Interviewer: The target is a TfoX N-terminal domain-containing protein from Acidihalobacter: MAKPHPDSEFVAYVLELMQPLGPVRARRMFGGHGLFLDDRMFALIVHGTLYLKTDDQNRKAFERHGLPPFSYTARNRVVSIAYHQAPEDSLEDADAMRAWAQSARAASLRAAR

The starting design is a 65-residue minibinder: QLSRSKKELIQQLKQLLIALAAMPSEEAEKAYDKAAKKYKNVEDMTEEQLEKLVDELQKFIEKFQ

Predicted structure:
């Protein structure tokens, strides 16, 4: 049997919590997993950390909770993408996960326009 | 066995591919697919080739951010 990815158990756990949103699918990517509904990515898992899609409408809620965006360094600059770390409460409570993940799904649908 | 500088370049490449995959455009999707194809052979790439790929992806992402 092939060695499982280190995040495989965490991905399965998150998918279980997200069941109320519908048929969320995880797609393995380089360095992590993307989480999709209707072929639209709305969440990202990297090194055991869940990030949720943000935009101008929902970003302040993440910022008020001190939830940083996924960031990397490019050409001596820190670059952030519009995915913010999910709050700890969302990983412990399915009702909290539903609310935060639905906010991310709404942002992903707005980006598709 | 991979050198430390090569390992660091591969890690940076992974982060750039994640960022590219998160972009909601057809141009980004095409760029991701092209880069992902090159990434399948990353262990055979030299540090110079890896640096060039990283630089190209960084420029692409900056153009659209």

Where do they meet?

Designer: The binder's first helix lies across target strands and loops, against Met29, Gly31, Leu44, Val46, Phe70, Tyr72 and Tyr83. Its first and second helices both touch target Phe30, and its third reaches Ala74 and Arg75. All structures and outcomes here are computed, so they are plausible but unmeasured.

Interviewer: Binder Gln15 rests against target Tyr72. Does Gln15→Leu gain or lose predicted affinity?

Designer: Neither; it's about unchanged. Leucine adds target Phe70, but binder Ile18 loses target Val46, perhaps cancelling the benefit. The start remains the incumbent, our best so far.

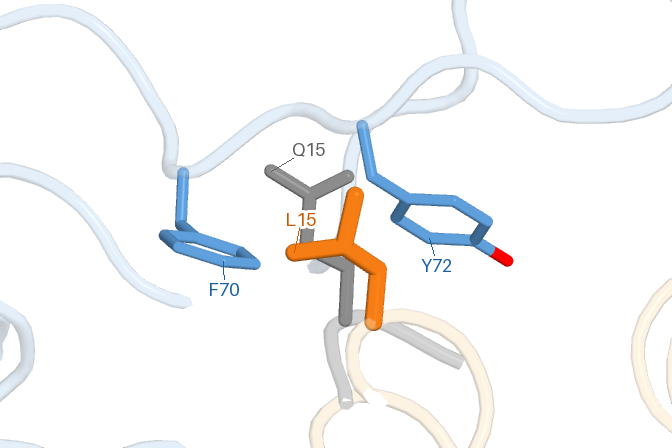
Gln15→Leu beside target Phe70 and Tyr72, with the old side chain gray, the new orange and target residues blue. In every panel, a dashed line is a polar contact in that particular model; the text counts only contacts that most of the models share.

Interviewer: Binder Lys59 and Glu62 have no lasting target contacts. With Lys59→Glu/Glu62→Met, do we lose affinity?

Designer: No, predicted affinity is kept. Neither replacement engages the target, though binder Gln58 leaves target Ala74. The incumbent stays.

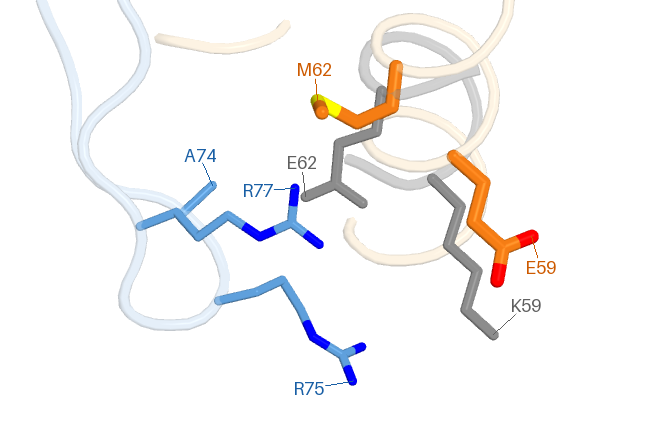
Lys59→Glu/Glu62→Met with target Ala74, Arg75 and Arg77.

Interviewer: Binder Ala21 touches target Met29. Is binding preserved with Ala21→Asp?

Designer: No, it's predicted to weaken, and the pose becomes uncertain. A larger, charged group probably fits poorly against methionine.

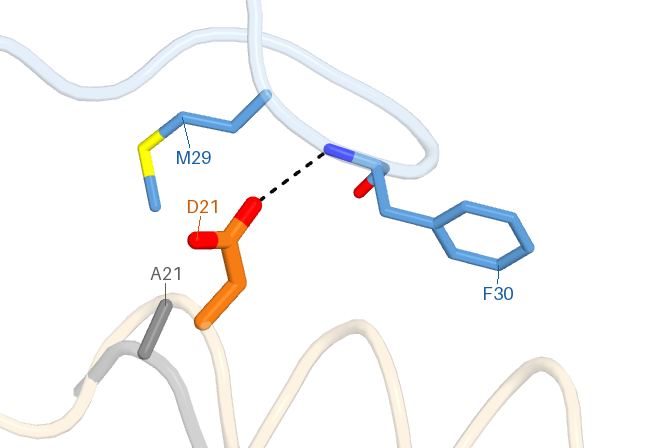
Ala21→Asp with target Met29 and Phe30.

Interviewer: Binder Ala19 meets target Tyr72. Does Ala19→Ser/Ala21→Asp gain or lose?

Designer: It loses predicted affinity, with no reliable placement. Aspartate alone already hurts, so serine's effect is unclear.

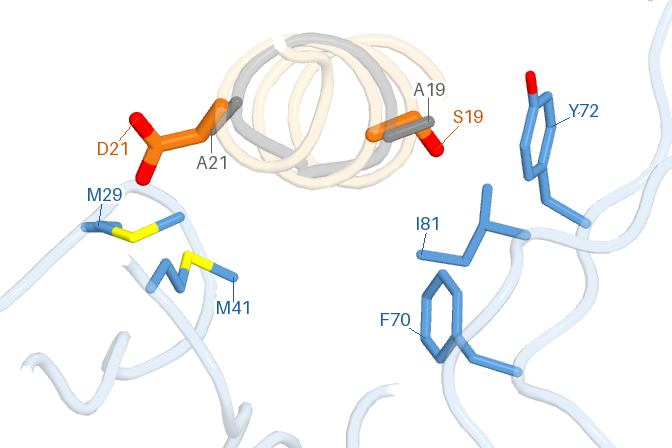
Ala19→Ser/Ala21→Asp laid onto the earlier pose, with target Met29, Phe70 and Tyr72.

Interviewer: Binder Gln12 grazes target Thr73, and Gln58 contacts Ala74. Does Gln12→Ala/Gln58→Met cost affinity?

Designer: Yes, predicted affinity falls, and the docking is doubtful. Losing polar groups may matter, but the changes can't be separated.

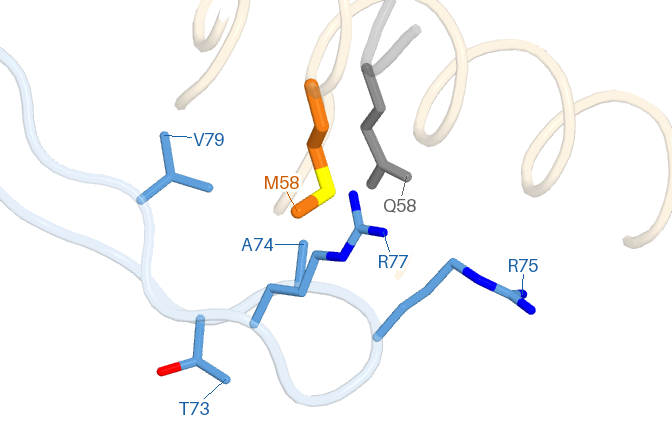
Gln58→Met with target Ala74, Arg75 and Arg77.

Interviewer: Binder Ala22 sits against target Tyr83, while Glu62 is free. Does binding survive Ala22→Val/Glu62→Pro?

Designer: It's reduced in the model, leaving no trustworthy pose. Valine could crowd the interface, or proline could disrupt the third helix.

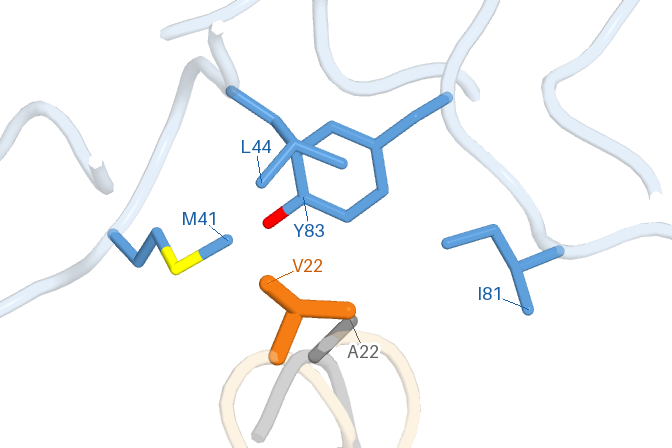
Ala22→Val laid onto the earlier pose, with target Met41, Leu44 and Tyr83.

Interviewer: Back to the unengaged binder pair: does Lys59→Tyr/Glu62→Trp gain or lose?

Designer: It loses predicted affinity, and its placement is unsure. Since glutamate and methionine are tolerated, aromatic bulk may be responsible, though no contact explains it.

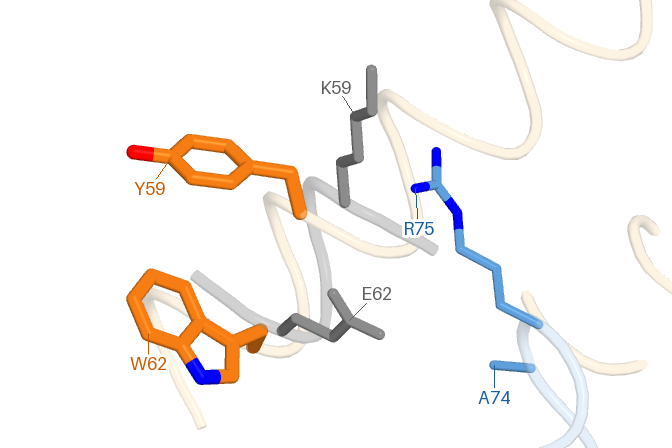
Lys59→Tyr/Glu62→Trp with target Ala74 and Arg75.

Interviewer: Binder Gln15 again, against target Tyr72. If we make Gln15→Met, do we lose affinity?

Designer: No, we're predicted to gain it, making this the incumbent. Methionine touches target Phe70 and Tyr72, as leucine does, but without costing the Val46 contact. Its flexible, unbranched chain probably fits more easily.

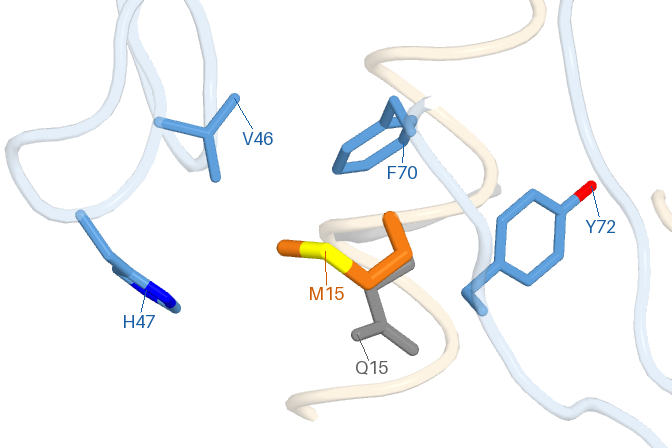
Gln15→Met with target Val46, Phe70 and Tyr72.

Interviewer: Binder Ile18 nestles among target Gly31, Leu44, Val46 and Phe70; Lys59 has no steady partner. Is binding preserved with Ile18→Gln/Lys59→Arg?

Designer: No, predicted binding drops sharply, and the pose is unresolved. Burying a polar amide in that greasy patch is the likelier cause, though it isn't isolated.

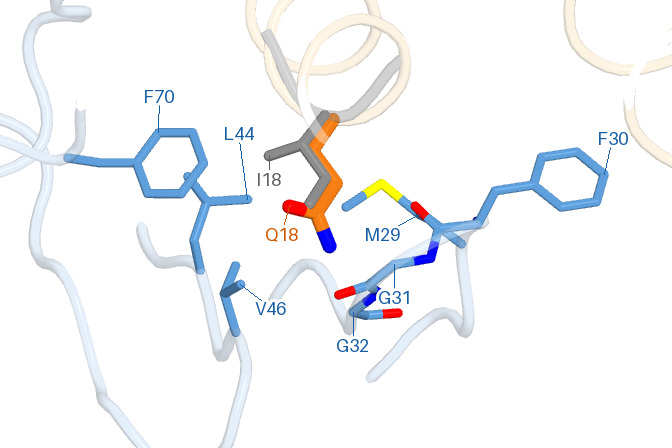
Ile18→Gln laid onto the earlier pose, with target Gly31, Leu44, Val46 and Phe70.

Interviewer: Binder Ala19 touches target Tyr72, and Ala36 touches Phe30. Does Ala19→Met/Ala36→Val gain or lose?

Designer: It gains predicted affinity and becomes the incumbent. Met19 spans target Phe70, Ser71, Tyr72, Val79 and Ile81, while Val36 makes no steady contact. Binder Tyr32 and Gln58 also gain hydrogen bonds. Methionine covering more hydrophobic surface is a plausible explanation, but the changes come together.

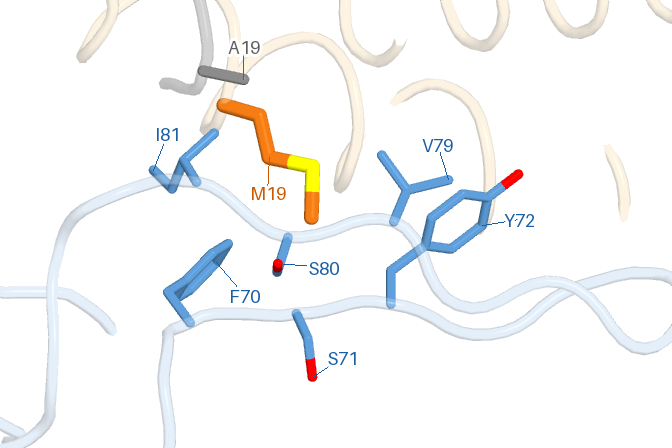
Ala19→Met with target Phe70, Tyr72, Val79 and Ile81.

Interviewer: Binder Lys14 lies along target Phe30. Does Lys14→Val cost affinity?

Designer: Yes, predicted affinity falls steeply, with no dependable pose. Lysine's long carbon chain may cover the ring in a way short, branched valine can't; valine also suits helices less.

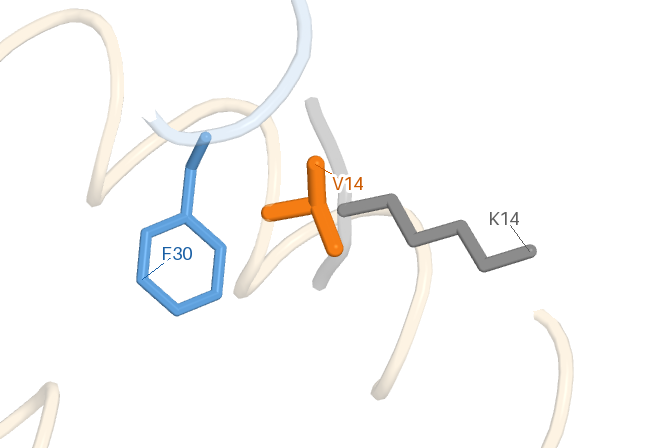
Lys14→Val with target Phe30.

Interviewer: Binder Ala21 still touches target Met29. Is binding preserved with Ala21→Leu?

Designer: No, it's predicted to decline. Leucine keeps Met29, but binder Met15 and Ile18 lose target Phe70, despite new contacts elsewhere. With aspartate also worse, this position seems to need a small side chain.

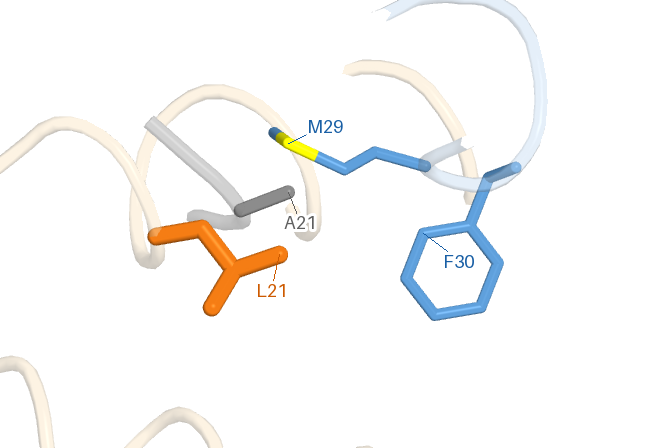
Ala21→Leu with target Met29 and Phe30.

Interviewer: Binder Tyr32 leans on target Phe30 and hydrogen-bonds to its backbone. Does Tyr32→Leu gain or lose?

Designer: Neither, by prediction, so the incumbent stands. Leucine keeps the nonpolar contact and binder Val36 now reaches Phe30 too, suggesting the hydrogen bond is dispensable.

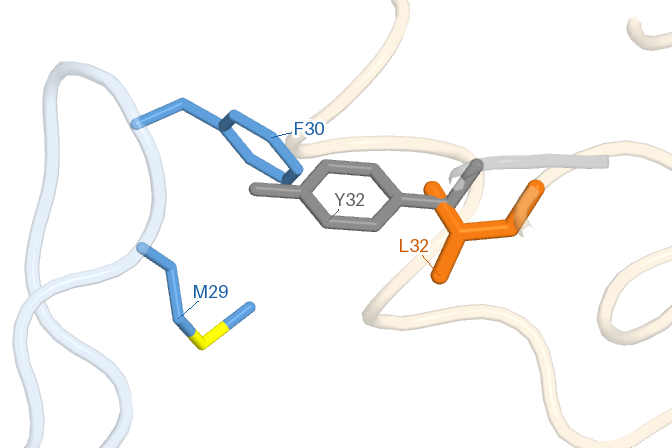
Tyr32→Leu with target Met29 and Phe30.

Interviewer: Binder Ile18 now contacts target Phe30, Gly31, Val46 and Phe70. With Ile18→Phe, do we lose affinity?

Designer: No, the predicted gain is large, and this becomes the incumbent. The ring lies against target Met29, Gly31, Gly32, His33, Leu44 and Val46. Glycines lack side chains, so they probably leave room for a flat ring to settle close to the backbone.

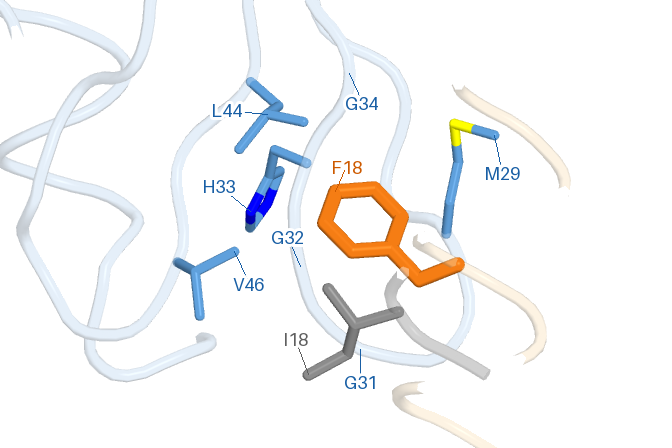
Ile18→Phe with target Met29, Gly31, Gly32, His33, Leu44 and Val46.

Interviewer: Binder Gln12 now touches target Tyr72 and Ala74. Is binding preserved with Gln12→Glu?

Designer: Yes, essentially preserved in the model, and the incumbent stays. Glutamate keeps both contacts, probably because its shape is so similar.

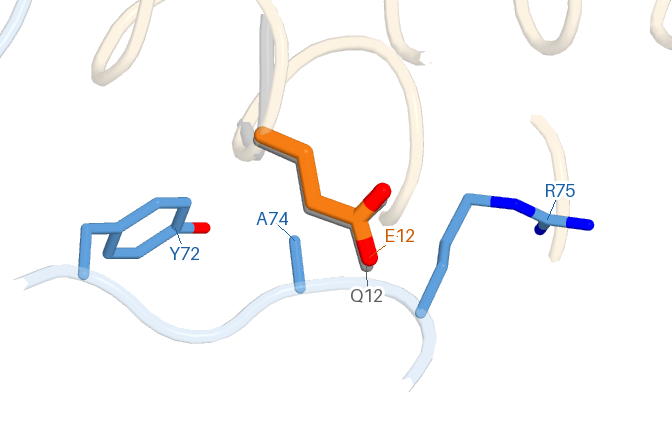
Gln12→Glu with target Tyr72, Ala74 and Arg75.

Interviewer: Binder Gln11 brushes target Tyr72, and loop residue Pro24 touches Ala111. Does Gln11→Lys/Pro24→Asp gain or lose?

Designer: It gains predicted affinity and takes over as incumbent. Asp24 keeps Ala111 and forms a salt bridge with target Lys53, while Lys11 only skims Tyr72. Binder Gln65 also hydrogen-bonds to the target Ser80 backbone. The charge pair may explain the gain, though neither change appears alone.

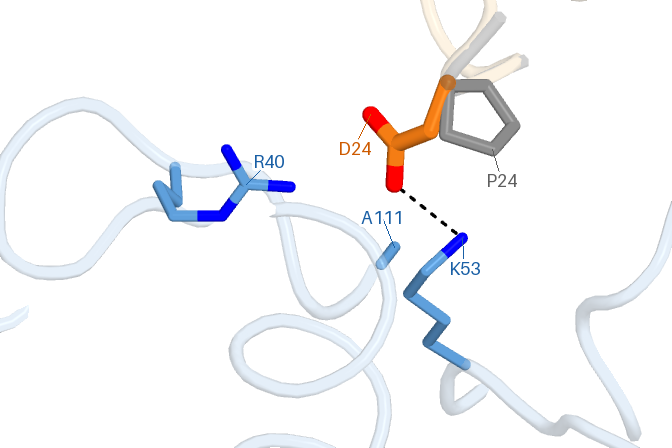
Pro24→Asp with target Arg40, Lys53 and Ala111.

Interviewer: Binder Leu16 lightly touches target Tyr72 and Val79. Does Leu16→Phe cost affinity?

Designer: No, predicted affinity is kept, without displacing the incumbent. Phenylalanine rests on Tyr72, while the third helix trades some contact with target Arg75 for Arg77, apparently an even exchange.

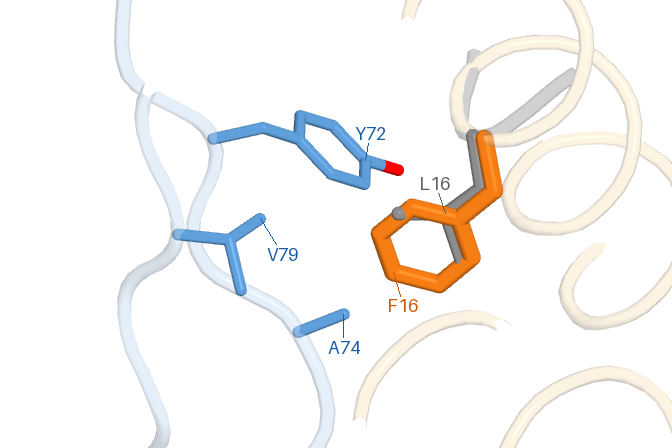
Leu16→Phe with target Tyr72, Ala74 and Val79.

Interviewer: Which design is best overall?

Designer: The one carrying Gln11→Lys/Gln15→Met/Ile18→Phe/Ala19→Met/Pro24→Asp/Ala36→Val. It has a confidently modelled interface and is predicted to bind far better than the start: QLSRSKKELIKQLKMLLFMLAAMDSEEAEKAYDKAVKKYKNVEDMTEEQLEKLVDELQKFIEKFQ

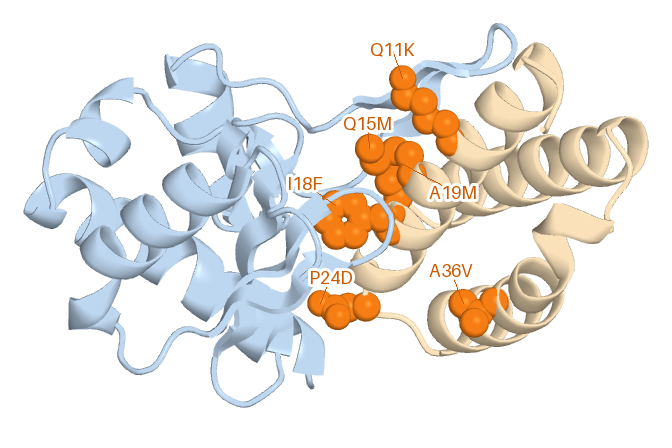
The final complex, with the target pale blue, the binder pale orange and changed side chains as orange spheres.

Interviewer: What does this target want from a binder?

Designer: The predictions favor a hydrophobic face on the first helix: an aromatic ring at binder position 18 against target Gly31 to His33, flanked by flexible methionines at 15 and 19 covering target Phe70 and Tyr72. They favor keeping long Lys14 on target Phe30, which binder Leu17, Tyr32, Val36 and Tyr39 also surround; leucine serves at 32 too. Around the edge, the best model pairs binder acids with target bases: Asp24 with Lys53, Glu51 and Asp55 with Arg75, and Glu62 with Arg77.

They disfavor valine at binder position 14 and enlarging Ala21. On weaker evidence from paired changes, they also argue against a polar residue at 18, valine at 22 with proline at 62, aromatics at both 59 and 62, and removing both Gln12 and Gln58.